Engineer: What surface does this antibody Fv cover on its target, a helix-turn-helix domain protein from Eubacteriales?

Target: MCERVKVSDAAKELGMSKQAVREHMRRGLFDIGDYIPKEKTGKKQDEFHIYRPKLDKHIGKVNIDLQ

Starting design: VH: EVQLVESGGGLVQPGGSLRLSCAASGFIINYFRFNWVRQAPGKGLEWVGEIKSKRSSYTTHYAESVKGRFTISRDDSKNSLYLQMNSLKTEDTAVYYCARDRINIIPNLLPDLVDHPWGQGTTVTVSS VL: DIVMTQTPLSLSVTPGQPASISCKSSQSLLHSNGINLLNWVLQKPGQSPQRLIYEASNRLSGVPDRFSGSGSGTDFTLKISRVEAEDVGVYYCMQLYGPLTFGQGTKLEIK

Modelled complex:
Amino acid sequence: MCERVKVSDAAKELGMSKQAVREHMRRGLFDIGDYIPKEKTGKKQDEFHIYRPKLDKHIGKVNIDLQ
Amino acid sequence: EVQLVESGGGLVQPGGSLRLSCAASGFIINYFRFNWVRQAPGKGLEWVGEIKSKRSSYTTHYAESVKGRFTISRDDSKNSLYLQMNSLKTEDTAVYYCARDRINIIPNLLPDLVDHPWGQGTTVTVSS
Amino acid sequence: DIVMTQTPLSLSVTPGQPASISCKSSQSLLHSNGINLLNWVLQKPGQSPQRLIYEASNRLSGVPDRFSGSGSGTDFTLKISRVEAEDVGVYYCMQLYGPLTFGQGTKLEIK
Repeated sequence: MCERVKVSDAAKELGMSKQAVREHMRRGLFDIGDYIPKEKTGKKQDEFHIYRPKLDKHIGKVNIDLQ
Repeated sequence: EVQLVESGGGLVQPGGSLRLSCAASGFIINYFRFNWVRQAPGKGLEWVGEIKSKRSSYTTHYAESVKGRFTISRDDSKNSLYLQMNSLKTEDTAVYYCARDRINIIPNLLPDLVDHPWGQGTTVTVSS
Repeated sequence: DIVMTQTPLSLSVTPGQPASISCKSSQSLLHSNGINLLNWVLQKPGQSPQRLIYEASNRLSGVPDRFSGSGSGTDFTLKISRVEAEDVGVYYCMQLYGPLTFGQGTKLEIK
């Protein structure tokens, strides 16, 4: 099973706000997990599922020091 | 919520030393490169130096004007960066800013949600 | 070091008129991924610098759409379609390809 990461922890690692992480996931701009709208599940809130392997791959792309 | 806050500025005599700090909050500094930038009164912006992340072995680079006198360091466990300034000269008088580089190789970041401006600066005055 | 050359160094503009600032780099700022590593920064009188444009052409939040950035490689331009009194200050281009360097700044004043 993939290790899961809280949105708050992912935000700290990515150097951005929780709102920014959520909005990038909603728009399909990040490939770090799954966004599930509450309309699809009938639950009270949107769901954001972040997977450690995908987040680590993404961090490698956006935080690379330039030569 | 993402912030950088500089501190440690003050008045010092030529030949003196100061240590500036940059405290980060709302994010983890571990993966980022950082810069120190300064601005002398009435002058333009001047790069002082950089410190890279652990991935690049914390490599530092300095402007020629400060090489050998200034040292940049970081403590990722304290989420902080430092600028040690030795053998200060009157021409080092400036506001000093700490800045996170956003080295972004993936396009399409949402600018209204990912802005990380510079810190507010800390003033260093080198005067007799 | 990558040298950044800004022209003009000073502009005096009638309100409502356009302004244009050129920034040239001594080497290409175009990353192999297609992104130009160039920012535009505005320092208003008595304030800290603020970022206006990132990656040559992208406006940050709260920056009016009368500001536009263009260019690629070594030649970049910041345009203000209709200058307003609040636009007064010093504009800097800066590159992030190597160790940070800045243009000399362009002081914008209202005529």

Analyst: The heavy-chain loops cover three patches of the target: K12 to G15, a helical face around E23, H24 and R27, and the stretch from I59 to L66. Numbering is sequential along each chain. Every structure and binding change here is a computed prediction, unconfirmed by measurement.

Engineer: With that design as the baseline, do heavy-chain F27→Y and Y31→W with light-chain L96→I make it stickier?

Analyst: No, it is predicted to be less sticky. Heavy-chain Y31 rests against target I59 and N63, where tryptophan may be too bulky, while the other two positions only graze the target. The variant has no reliable pose to check that against.

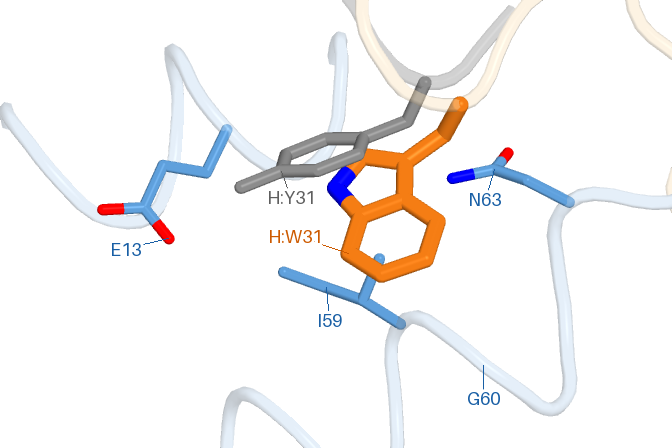
Heavy-chain Y31→W near target I59 and N63, with the old side chain gray, the new one orange and target residues blue. In every panel, a dashed line is a polar contact in that particular model; the text goes by what most predictions agree on, which may be fewer bonds.

Engineer: What would you expect from heavy-chain R33→E with light-chain L96→M?

Analyst: I expect weaker binding. Both original residues brush target L66, and heavy-chain R33 also lies by target D65. Glutamate could repel that aspartate, though the new arrangement is uncertain.

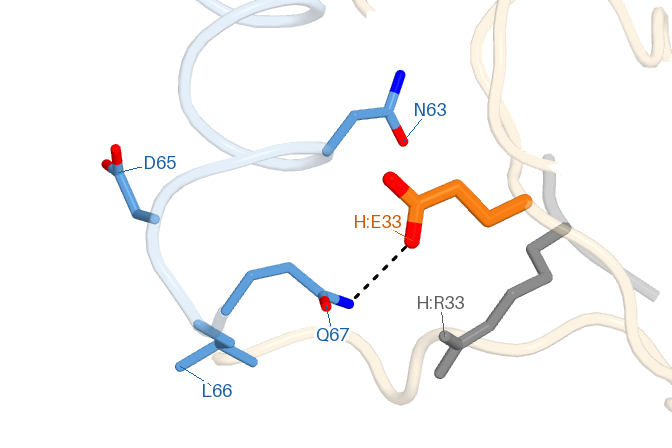
Heavy-chain R33→E beside target D65 and L66.

Engineer: Would heavy-chain K52→V and R55→L with light-chain Y97→I be a gain or a loss?

Analyst: A predicted loss. In CDR-H2, K52 lies against target D65 and hydrogen-bonds to the target's L66 backbone, while R55 bonds to its G60 backbone. Valine and leucine side chains cannot donate such bonds, a plausible cost, although the variant cannot be placed with confidence.

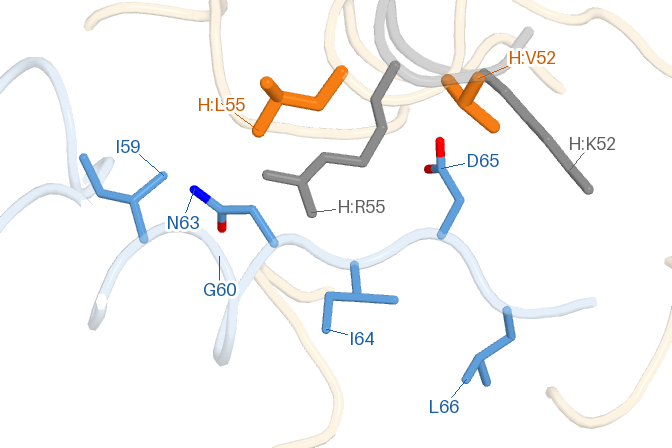
Heavy-chain R55→L and K52→V, laid onto the baseline pose near target G60, D65 and L66.

Engineer: Does heavy-chain Y31→F with light-chain H31→R make the binder stickier?

Analyst: No, less sticky in the prediction, and without a trustworthy pose. The heavy-chain ring loses its hydroxyl near target I59 and N63, and a long, charged light-chain residue replaces one that skims target L66. Either could be responsible.

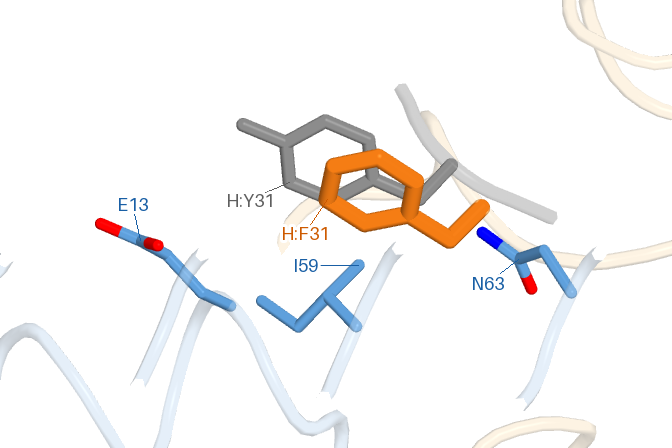
Heavy-chain Y31→F with target E13, I59 and N63.

Engineer: What should heavy-chain S53→Y and L109→W do to binding?

Analyst: They are expected to weaken it. Heavy-chain S53 hydrogen-bonds to target D65 through both backbone and side chain, and L109 in CDR-H3 lightly meets target H24 and F30. Large rings may crowd these spots, but their placement is unresolved.

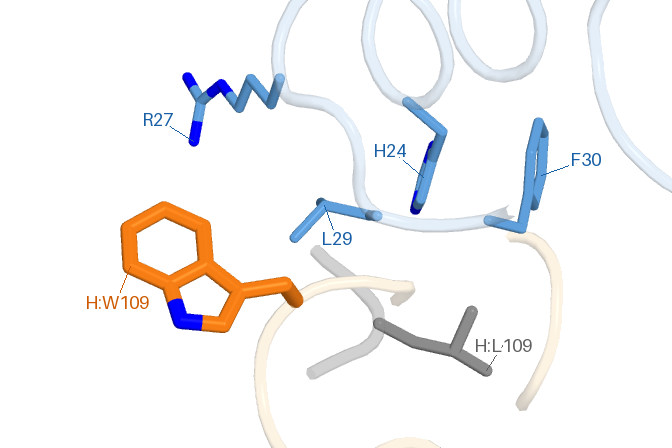
Heavy-chain L109→W among target H24, R27, L29 and F30.

Engineer: Are heavy-chain G26→E and R102→Q a gain or a loss?

Analyst: A predicted gain, and both mutations enter the baseline. Heavy-chain position 26 grazes target K12 before and after, and position 102 has no lasting contact either way, so these contacts don't explain it. Attraction between the glutamate and that lysine is one possibility.

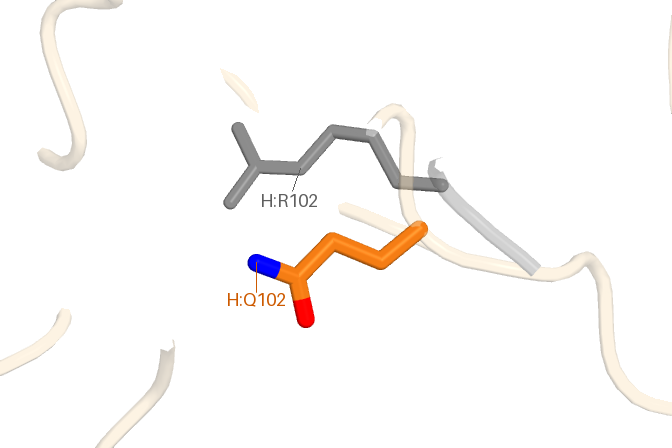
Heavy-chain R102→Q, with no target residue near enough to draw.

Engineer: Is that baseline stickier with heavy-chain F32→N and light-chain Y97→N?

Analyst: No, it is modelled as far less sticky, with no dependable pose. In the baseline, heavy-chain F32 covers target L14, G15 and N63, and light-chain Y97 brushes target L66 and Q67. Glycine leaves backbone exposed for a flat ring to lie on, and asparagine probably covers it poorly.

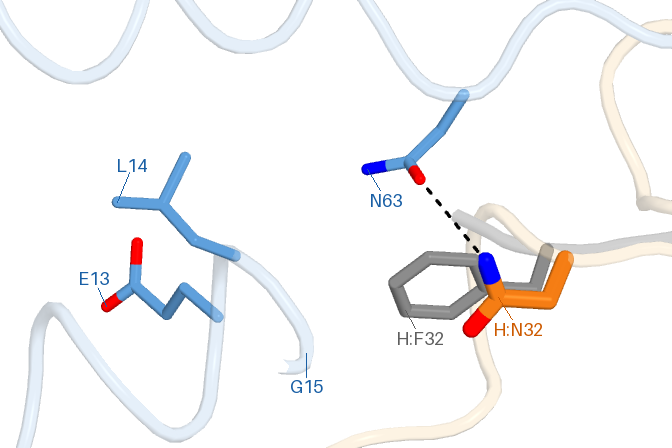
Heavy-chain F32→N by target L14, G15 and N63.

Engineer: What do you expect of heavy-chain N108→Q with light-chain L37→I?

Analyst: Weaker binding is the prediction. Either heavy-chain amide rests on target L29, and the light-chain isoleucine meets target L66 more fully than the leucine does. The contacts leave this result unexplained.

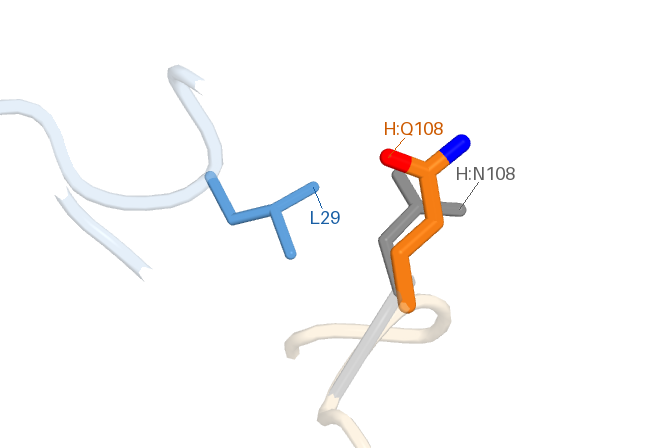
Heavy-chain N108→Q next to target L29.

Engineer: Would heavy-chain I28→W, I105→V and L109→Q bring a gain or a loss?

Analyst: A computed loss. The tryptophan keeps the backbone bond to target K12 and the packing against K12 and E13, and the valine stays peripheral. The glutamine retains target H24 but gives up F30, and heavy-chain K52 stops leaning on target D65. The lost packing may account for it.

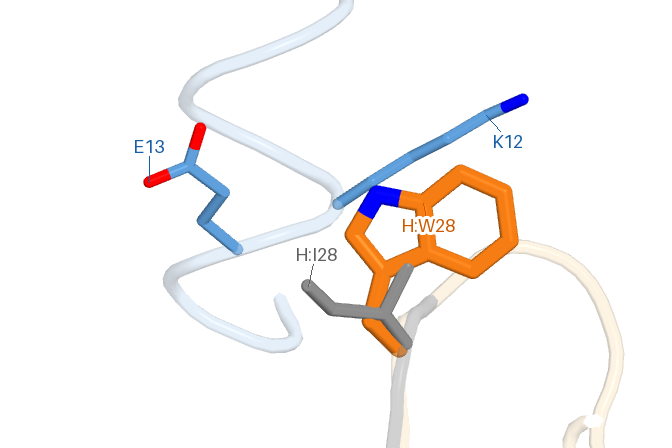
Heavy-chain I28→W alongside target K12 and E13.

Engineer: Do heavy-chain I28→L, L109→I and L110→S make it stickier?

Analyst: No, far less sticky, by prediction. Heavy-chain L110 nestles among target E23, H24, R27 and L29, with a backbone bond to H24, and its neighbour L109 lies on target H24 and F30. Serine would probably leave much of that surface bare, but with three mutations and no clear pose, the cause stays open.

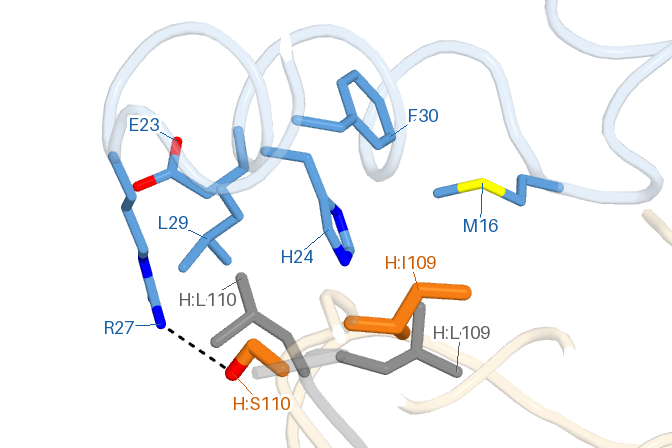
Heavy-chain L110→S and L109→I facing target E23, H24, R27, L29 and F30.

Engineer: How would heavy-chain F32→Q and L113→V affect binding?

Analyst: They are expected to weaken it greatly. The ring over target L14 and G15 again gives way to an amide, and valine may fall short of target A20 and E23, which the leucine reaches. The new contacts cannot be assigned.

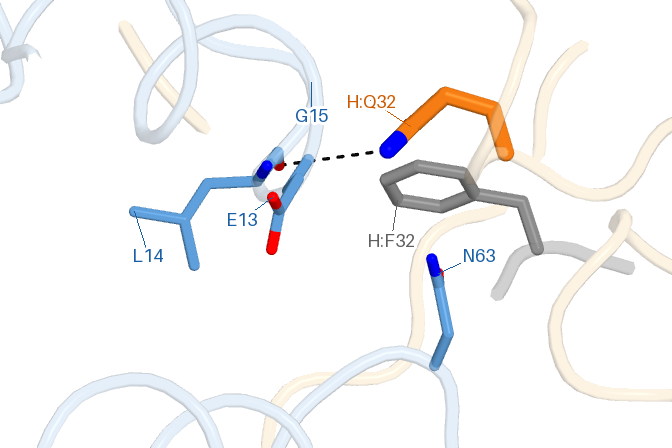
Heavy-chain F32→Q near target L14, G15 and N63.

Engineer: Gain or loss for heavy-chain F27→Y and F32→R?

Analyst: A large predicted loss, with no settled pose. Both phenylalanines lie against target G15, and heavy-chain F27 also meets target K12. Each polar replacement of heavy-chain F32 accompanies a steep drop, which suggests the patch prefers a nonpolar ring, though none is tested alone.

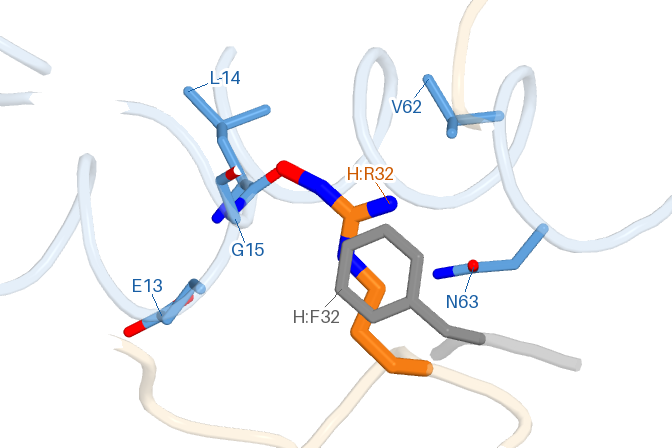
Heavy-chain F32→R with target L14, G15, V62 and N63.

Engineer: Does the binder get stickier with heavy-chain K52→R, L113→E and V114→N?

Analyst: No, it is computed to be less sticky. The arginine stays on target D65, bonding to the backbone of L66 instead of Q67. The glutamate keeps target A20 and trades E23 for M16. The asparagine loses valine's contact with target M16, and heavy-chain L110 leaves target L29. Polar groups seem to disturb this loop's hydrophobic packing.

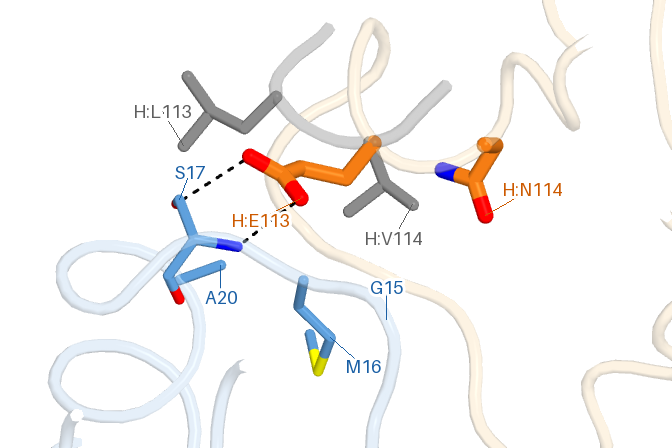
Heavy-chain L113→E and V114→N near target M16 and A20, with the old binder laid onto the new pose.

Engineer: What would heavy-chain S56→R, R100→T and I103→T do to binding?

Analyst: Weaken it sharply, the prediction says. Heavy-chain S56 hydrogen-bonds to target D65, heavy-chain R100 bonds to the target's G15 backbone, and the isoleucine skims target N63. Threonine probably lacks arginine's reach, and arginine may not fit the serine's place despite its favorable charge. No reliable structure settles this.

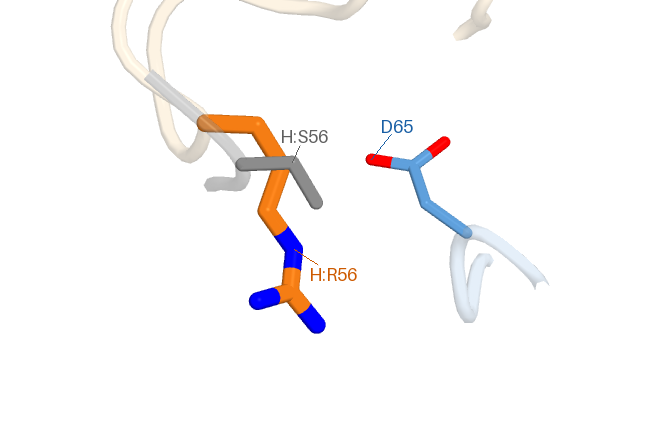
Heavy-chain S56→R, laid onto the baseline pose beside target D65.

Engineer: Would heavy-chain I28→F and I105→E with light-chain S32→K be a gain or a loss?

Analyst: A large predicted gain, and all three join the baseline. The phenylalanine keeps isoleucine's contacts with target K12 and E13. The glutamate still grazes target K61, perhaps with some charge attraction, and brushes I59 and N63 in place of I64. The lysine just reaches target Q67, where serine has no steady contact.

Elsewhere, heavy-chain R55 switches from the target's G60 backbone to those of I59 and K61, and heavy-chain N104 gains a backbone bond to target N63. Heavy-chain K52 and R100 lose packing against target D65 and G15, respectively. The loops may be seated better overall, but no single mutation can take the credit.

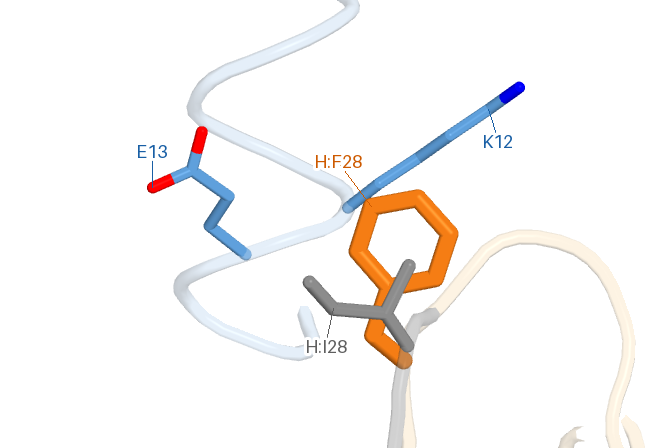
Heavy-chain I28→F alongside target K12 and E13.

Engineer: Do heavy-chain N104→F, E105→I and P107→R make this baseline stickier?

Analyst: No, it is predicted to be far less sticky, and its pose is uncertain. In the baseline, the backbones of heavy-chain N104 and P107 bond to target N63 and H58, and the proline rests on target H58 and K61. Removing proline's rigidity could unsettle those bonds, and restoring isoleucine removes the negative charge near target K61.

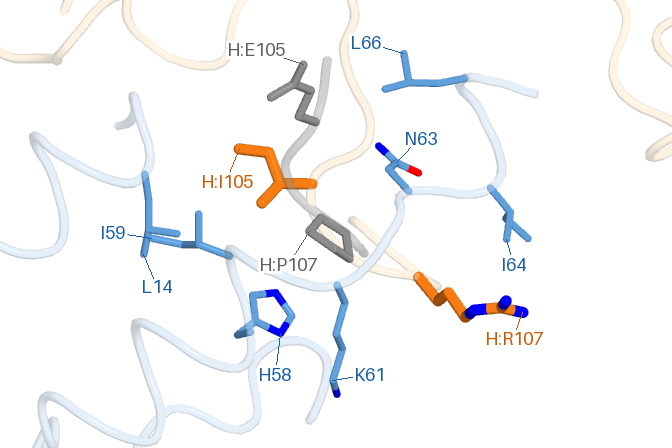
Heavy-chain E105→I and P107→R, laid onto the baseline pose near target H58, K61 and N63.

Engineer: Which design comes out best?

Analyst: The one carrying heavy-chain G26→E, I28→F, R102→Q and I105→E with light-chain S32→K. It is predicted to bind far better than the start, with a confidently modelled interface.

Its sequence: VH: EVQLVESGGGLVQPGGSLRLSCAASEFFINYFRFNWVRQAPGKGLEWVGEIKSKRSSYTTHYAESVKGRFTISRDDSKNSLYLQMNSLKTEDTAVYYCARDQINEIPNLLPDLVDHPWGQGTTVTVSS VL: DIVMTQTPLSLSVTPGQPASISCKSSQSLLHKNGINLLNWVLQKPGQSPQRLIYEASNRLSGVPDRFSGSGSGTDFTLKISRVEAEDVGVYYCMQLYGPLTFGQGTKLEIK

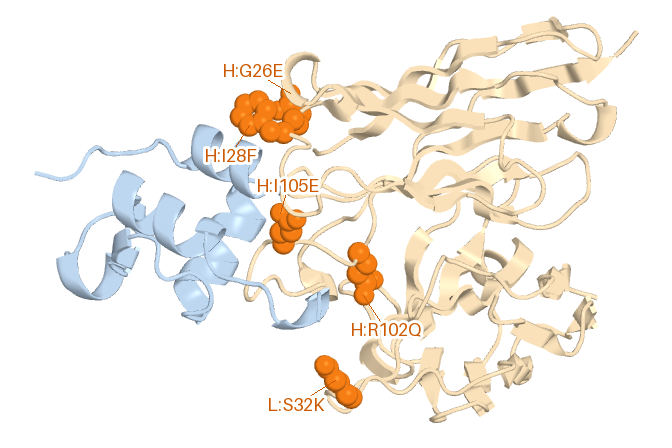
The whole final complex, with the target pale blue, the binder pale orange and side chains that differ from the start as orange spheres.

Engineer: So what does this target want from a binder?

Analyst: The predictions favor nonpolar cover backed by hydrogen bonds to the target's backbone, though grouped mutations make each position's role an inference. Aromatic heavy-chain F27, F28 and especially F32 cover target K12 to G15, while heavy-chain Y31 sits on target I59. Aliphatic heavy-chain L109, L110, L113 and V114 cover target M16 and the face from E23 to L29. Long donors, heavy-chain R55 and R100, reach the target's backbone, and the loop around heavy-chain N104 and P107 supplies backbone bonds of its own.

New charge appears best placed at the rim, as with the glutamates near target K12 and K61. The predictions disfavor polar replacements in the nonpolar patches, bulky residues in place of the serines near target D65, and changes that remove those arginines or the proline.